Side-chain swaps in a minibinder against a bacterial response regulatory domain

The surface covered by the binder lay on a bacterial response regulatory domain-containing protein. It was made of helices and neighbouring loops, with two tryptophans and a leucine set among acidic and basic side chains. The 66-residue minibinder faced it with its second and third helices.

Target sequence: MAAPDRSLRLLVYSDNPRTREAVRLALGKRVHPELPELDYLEVATAPMVIKQLDAGGFDLAILDGEATPAGGMGLAKQIKDEISDPPPIVVLTGRPDDAWLASWSRAEAAVPHPIDPIRLGEAVVPLLRHAAQ

Starting binder sequence: MSFKELIEAIVELGIKLLELTDNEKEKREYIEILNYMEKNKDSEEYYRKFKIFYKYLKRKLKKALR

Here is the predicted structure of the unmutated complex.
């Protein structure tokens, strides 16, 4: 069991600032009483996602599958293929039939739009427990 | 690019990648893409998803040829 003093760092990617805000509000400062507080870095572009994740230090990435010009599912696949120790990835899906694409991307979880705080928390908490160690 | 042209481009990229890569995991992933496409090639609603495959395979080929 880990008892870290540090926050858990989350990268949140979408070109839409309302989507990023919805994620932050849904998970809040502390998503579960047994976990450290969350520290968000919001990112609006795919090149910056790659730059930040390549630098490291993130416990989770949440990628908007509806983002433009680069959707989160293709980006998740690129991250899993190319970054040597990527964090767990949650993709936000826009269509019911995106399940195969989300699986193909190697994301650890998929949560559909519109963002439901309960569903997002349920996807995120187990991944953060593993990261917190 | 038309839906049929997109499919043809994906097949061409997939074949080239299968010839170039020695990585068995990568081969299985390319075959998985081609199989998924074959199952859905008659439904133009898949254009968005096939564009994602096209961009992914183009990137992989570019890296394989560097």
């Amino acid at each position: 069991m880990a008892a870290p003093d540090r926050s858990l760092r989350l990268l949140v990617y979408s070109d839409n600032p309302r989507t990023r805000e919805a994620v932050r509000l849904a998970l809040g400062k502390r998503v579960h009483p047994e976990l450290p507080e969350l520290d968000y870095l919001e990112v609006a572009t795919a090149p910056m996602v790659i730059k930040q994740l390549d630098a490291g230090g993130f416990d989770l990435a949440i990628l908007d599958g509806e983002a433009t010009p680069a959707g989160g599912m293709g980006l998740a696949k690129q991250i899993k293929d190319e970054i040597s120790d990527p964090p767990p990835i949650v993709v936000l899906t826009g269509r019911p039939d995106d399940a195969w694409l989300a699986s193909w991307s190697r994301a650890e979880a998929a949560v559909p739009h519109p963002i439901d705080p309960i569903r997002l928390g349920e996807a995120v908490v187990p991944l953060l427990r593993h990261a917190a160690q | 690019m038309s839906f049929k042209e997109l499919i043809e481009a994906i097949v061409e990229l997939g074949i080239k990648l299968l010839e170039l890569t020695d990585n068995e995991k990568e081969k299985r992933e390319y075959i998985e893409i081609l199989n998924y496409m074959e199952k859905n090639k008659d439904s133009e609603e898949y254009y968005r998803k096939f564009k994602i495959f096209y961009k992914y395979l183009k990137r992989k080929l570019k890296k394989a040829l560097r």

All structures and binding outcomes described here were predicted by a model, not measured. At the start, binder E32, I33, Y36, I52, F53 and Y56 together covered target W100, L101 and W104. Around them, binder E29 formed salt bridges with target K77 and R106, while binder R48, K49, R59 and K60 paired with target D98, D97, E82 and D81, respectively. Each step applied swaps chosen by a script to the parent, meaning the best design so far, and was compared with it. Swaps always refer to binder residues and were carried forward only where stated.

Step 1, N40Y, ranked worse than the parent. Neither side chain at this helix 2 position held a steady contact with the target. Elsewhere, binder E29 lost its salt bridge to target R106, while binder Y46 gained a hydrogen bond to target D97 and binder R48 bonded to the backbone of target G65 and A67. These mixed changes did not clearly explain the result.

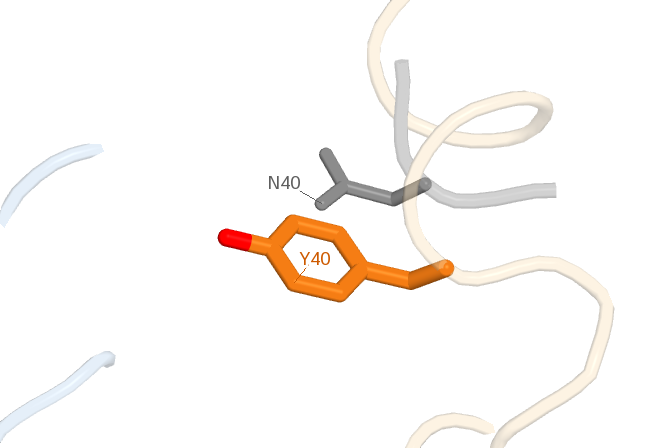
N40Y, with the old side chain in gray and the new in orange; target residues, blue in close-ups, are too distant to be drawn here. These views use one predicted model apiece and draw its polar contacts as dashes; the discussion ignores those that don't recur across predictions.

Step 2, E29V+Y36W, was predicted to bind far worse. The binder could no longer be placed reliably on the target. Valine removed the charge that had paired with target K77 and R106, and tryptophan put a larger ring where tyrosine had rested against target W100. Either helix 2 swap could have been responsible.

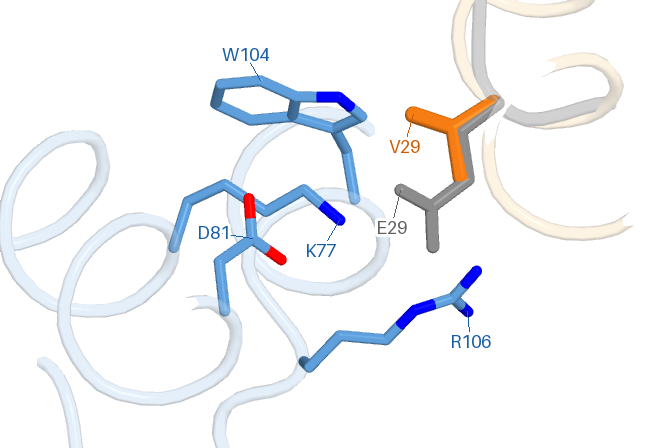
E29V, laid onto the parent's pose, with target K77, D81, W104 and R106.

In step 3, K55R left the ranking about the same. The helix 3 lysine had only grazed target P69, whereas the longer arginine donated a hydrogen bond to that residue's backbone. Such a bond at the rim competes with water, which may be why it added little.

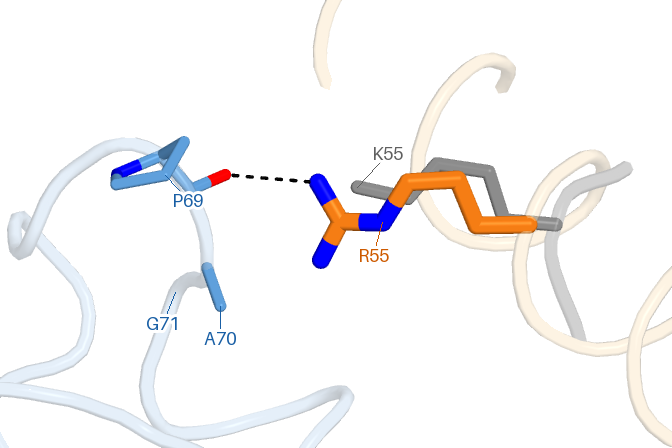
K55R beside target P69, A70 and G71.

Step 4, S43D+K49R, ranked better and became the parent. The loop serine had made no lasting contact, but aspartate formed a salt bridge with target R95. On helix 3, lysine 49 had engaged target D97; arginine instead bridged target E66 and D98 and lay against R95 and L101. Its broad, flat charged group can serve several carboxylates at once, which plausibly suited this spot. The pose also shifted, giving hydrogen bonds from binder E29 to target W104 and from binder N40 to target D97. The contributions of the two swaps could not be separated.

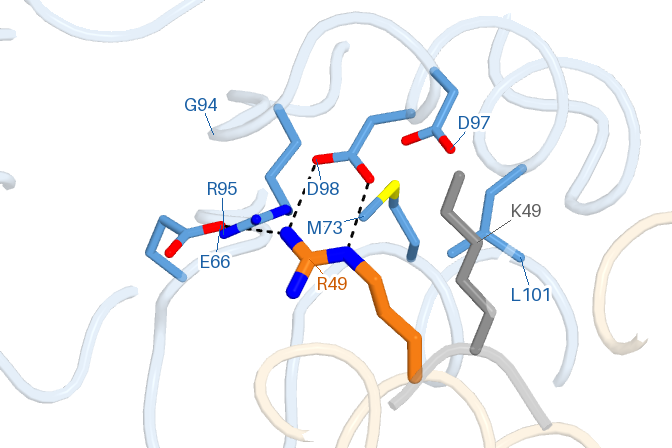
K49R among target E66, R95, D97, D98 and L101.

For step 5, E29V+F53A, the predicted effect was strongly negative. No dependable binding pose emerged. Valine could not keep the glutamate's salt bridge to target K77 or its hydrogen bond to W104, and alanine removed the helix 3 ring that had covered target W100, L101 and W104. Polar and nonpolar contacts were given up together, so neither loss could be singled out.

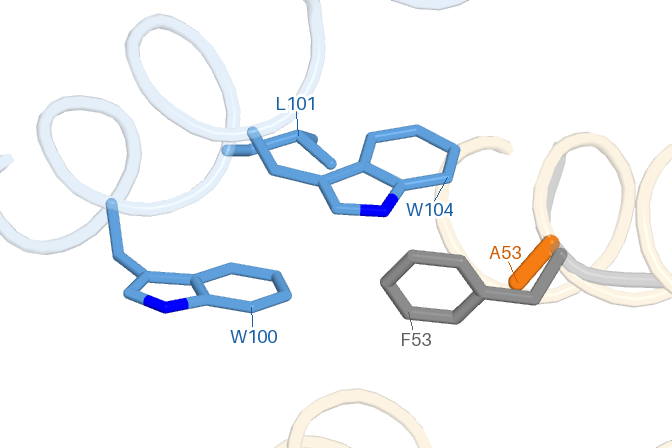
F53A, laid onto the parent's pose, with target W100, L101 and W104.

Step 6, I33P+Y36T+E45N, ranked far worse. The binder's placement became uncertain. In the parent, binder I33 and Y36 had leaned on target W104 and W100, respectively, while binder E45 only brushed target R95. Proline lacks the backbone NH that a helix uses for hydrogen bonding, and threonine is much shorter than tyrosine, so helix 2 may have lost both shape and reach.

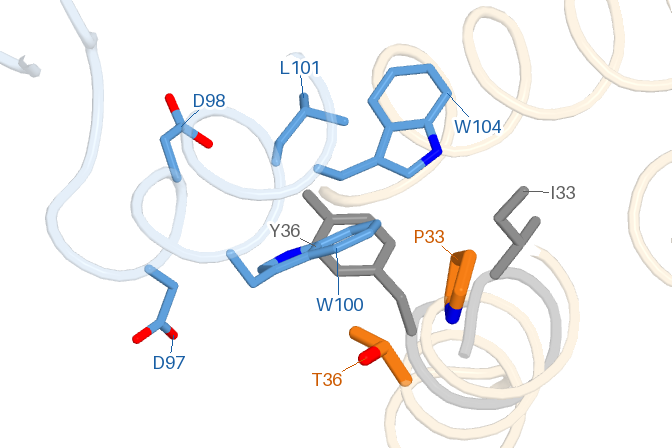
Y36T and I33P near target D97, W100, L101 and W104.

The single swap of step 7, F53Y, was computed to be highly unfavorable. The ring still met target L101 and W104, but its packing against target W100 became a hydrogen bond. The pose moved, and binder E29 and E32 lost their packing against the target tryptophans, while binder N40 lost its bond to target D97. The added hydroxyl probably did not fit this nonpolar patch without displacing the binder.

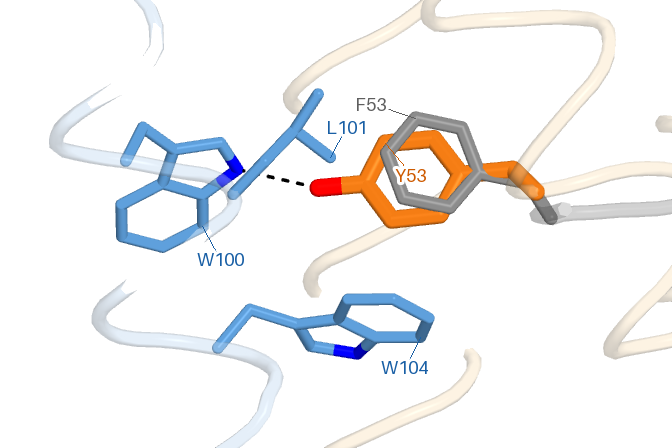
F53Y against target W100, L101 and W104.

Step 8 gave Y36L+F53D, which was expected to be a much weaker binder. Its pose could not be assigned with confidence. Both aromatic rings that had touched target W100 were gone, and position 53 now offered a charge to the hydrophobic patch. Burying a carboxylate is costly and was a likely cause, although the leucine may have contributed.

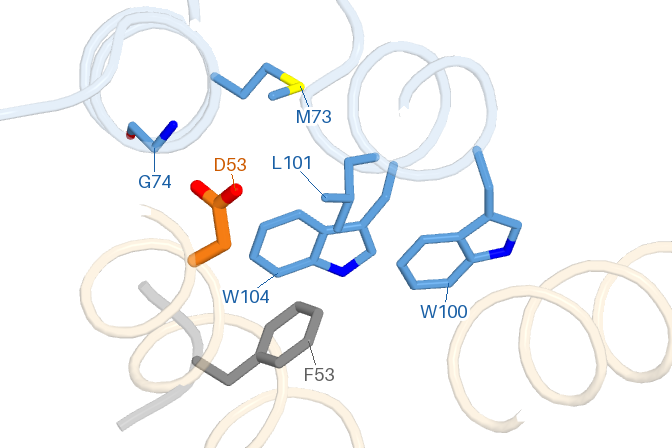
F53D with target M73, G74, W100, L101 and W104.

Step 9, R48L+R49H+Y56V, was predicted to bind far worse. These helix 3 swaps left no trustworthy pose. Leucine could not replace the hydrogen bond from binder R48 to the backbone of target A67. Histidine, shorter and mostly neutral, was a poor match for target E66 and D98, and valine lacked the ring that had lain against target K77 and W104. Any of these could have mattered.

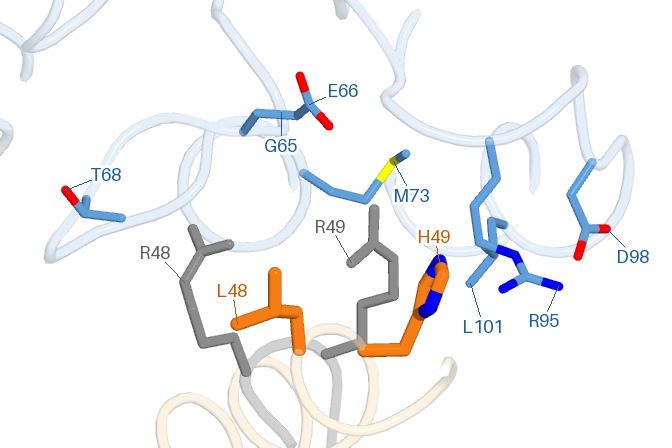
R49H and R48L near target E66, T68, R95, D98 and L101.

In step 10, Y36R+N40Y+K51Q had a positive predicted effect, and all three swaps were carried forward. Arginine 36 stayed against target W100 and added a hydrogen bond to the backbone of target D97; arginine can lie favorably along an aromatic face. Tyrosine 40 kept the asparagine's hydrogen bond to target D97 and also pressed against that residue. Position 51 had no stable contact before or after. N40Y alone had ranked worse in step 1, so it may have needed the shifted pose or its new neighbours, or the other swaps may have supplied the gain.

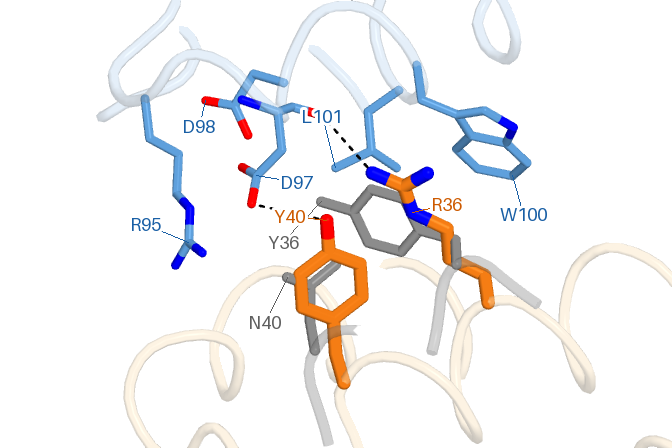
Y36R and N40Y with target R95, D97, D98 and W100.

Step 11, I33W, ranked far below the new parent. Isoleucine had touched target W104, whereas tryptophan spread across target W100, L101 and W104. At the same time, binder F53 lost contact with target W100, binder I52 with target G74, and binder E29 lost its hydrogen bond to target W104. The bulky ring appeared to gain its contacts by crowding out its neighbours.

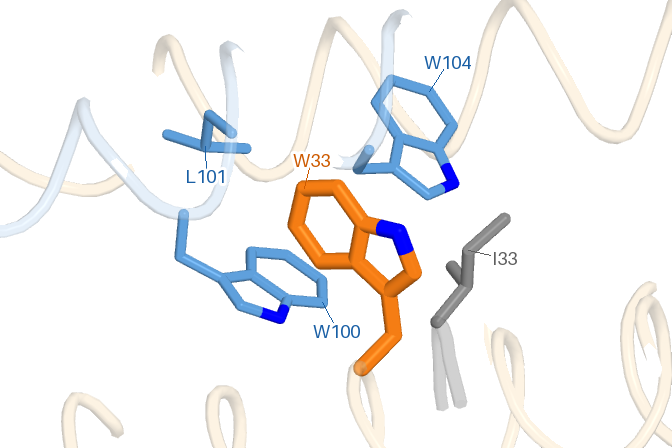
I33W against target W100, L101 and W104.

The charge reversals of step 12, R49D+R59E, were computed to be very unfavorable. Aspartate 49 paired with target R95, but gave up the bridges to target E66 and D98 and sat near the like charge of the latter. Binder D43 lost its own bridge to target R95. Glutamate 59 made no sustained contact where arginine had met target Q78 and paired with E82. Both swaps pointed acids toward acidic parts of the target, which probably accounted for the drop.

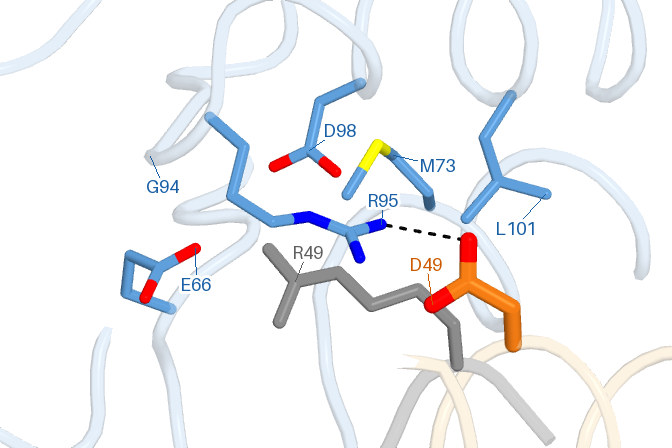
R49D among target E66, R95, D98 and L101.

Step 13, Y40F+I52E+F53Y, was expected to give a far weaker binder. Phenylalanine 40 stayed against target D97 but had no hydroxyl to bond with it. Glutamate 52 remained by target G74 and bonded to the backbone of target G71, but neither it nor tyrosine 53 kept the contact with target W104. Uncovering that tryptophan was a plausible cause, and F53Y had already ranked far worse on its own.

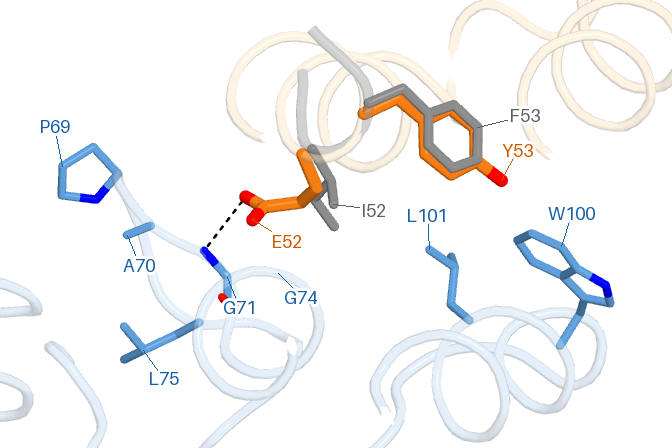
I52E and F53Y with target G71, G74, W100 and L101.

Step 14, Y56F, was predicted to bind better and became the parent. Both rings lay against target K77 and W104, so the contacts did not explain the gain. The tyrosine's initial hydrogen bond to target D81 was already absent in the parent, and removing an unpaired hydroxyl may have made the ring easier to bury.

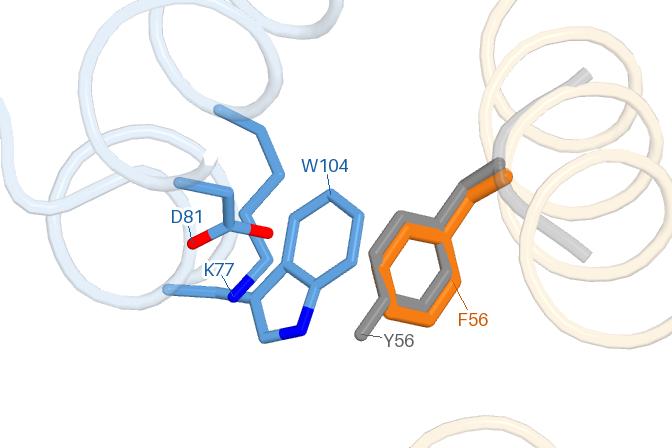
Y56F beside target K77, D81 and W104.

In step 15, the predicted effect of D43Q+R48S was large and negative. Neutral glutamine lost the salt bridge to target R95, and the short serine lost the hydrogen bond to the backbone of target A67. Binder R49 now sat close to the like charge of target R95, and new contacts between binder Y46 and target D97 evidently did not compensate. One or both lost links seemed to anchor this end of the interface.

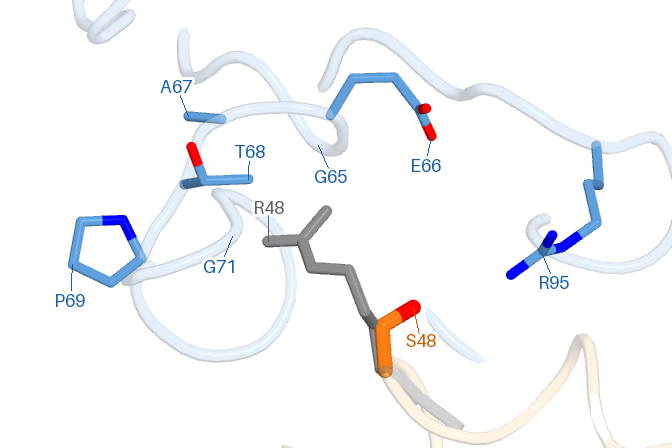
R48S near target G65, E66, A67, T68 and R95.

Step 16, R48K+F56Y+R66Q, ranked worse. Lysine 48 bonded to the backbone of target E66 instead of A67, tyrosine 56 kept the same packing partners, and binder position 66 stayed clear of the target. Binder K63 lost its salt bridge to target E82. Restoring the hydroxyl at 56 reversed step 14 and was a reasonable suspect.

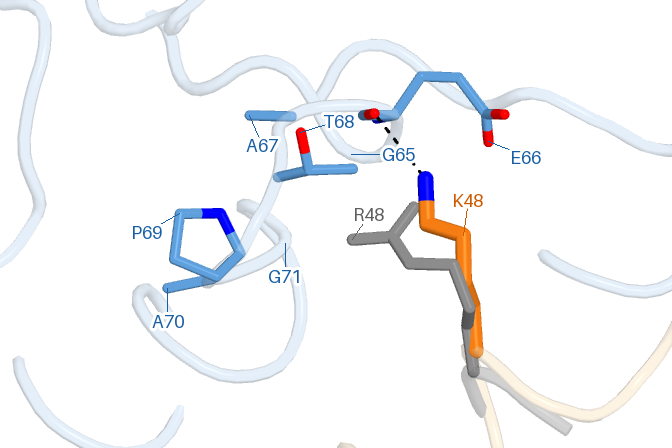
R48K, from the triple swap, with target G65, E66, A67 and T68.

Step 17, R48K alone, ranked about level with the parent, which was retained. The hydrogen bond again moved from the backbone of target A67 to that of target E66, suggesting that either long, basic donor suited this loop. The decline in step 16 therefore more likely came from the other swaps, particularly F56Y.

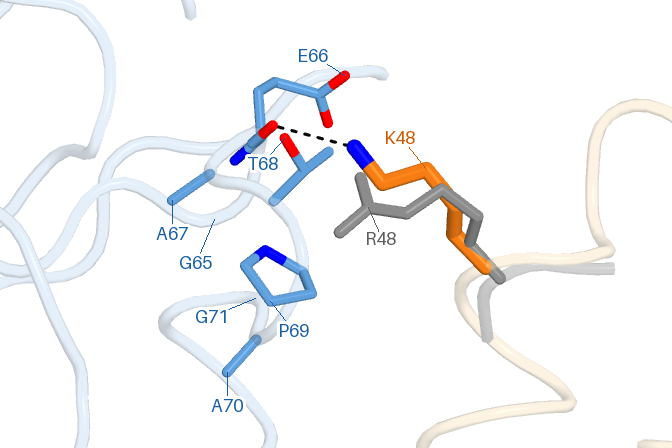
R48K alone with target G65, E66, A67 and T68.

The best design overall came from step 14 and carried Y36R+N40Y+S43D+K49R+K51Q+Y56F. It ranked far better than the starting binder, and its interface was predicted with confidence.

Final binder sequence: MSFKELIEAIVELGIKLLELTDNEKEKREYIEILNRMEKYKDDEEYYRRFQIFYKFLKRKLKKALR

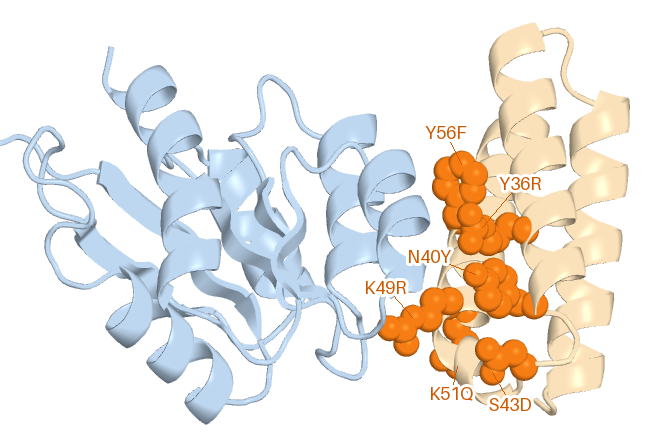
The whole final complex, with the target in pale blue, the binder in pale orange and the side chains that differ from the start as orange spheres.

The predictions favored a closely fitted nonpolar centre, with binder I33, I52, F53 and F56 together covering target W100, L101 and W104. Single swaps gave the clearest evidence: phenylalanine was preferred to tyrosine at both 53 and 56, and isoleucine to tryptophan at 33.

Around that centre they favored complementary polar groups, although this evidence came mostly from combined swaps. Acidic binder E29 and D43 met target K77 and R95, respectively. Binder R49 bridged target E66 and D98, and binder R59 and K63 paired with target E82. Binder R36 lay along target W100, binder Y40 bonded to target D97, and either arginine or lysine at binder position 48 reached the target's loop backbone. Designs ranked far worse when they included extra bulk, a charge or a much smaller side chain in the centre, proline in helix 2, acids at 49 and 59, or neutral replacements for the charged anchors. New contacts were of little predicted value when they displaced the existing packing around the target's tryptophans.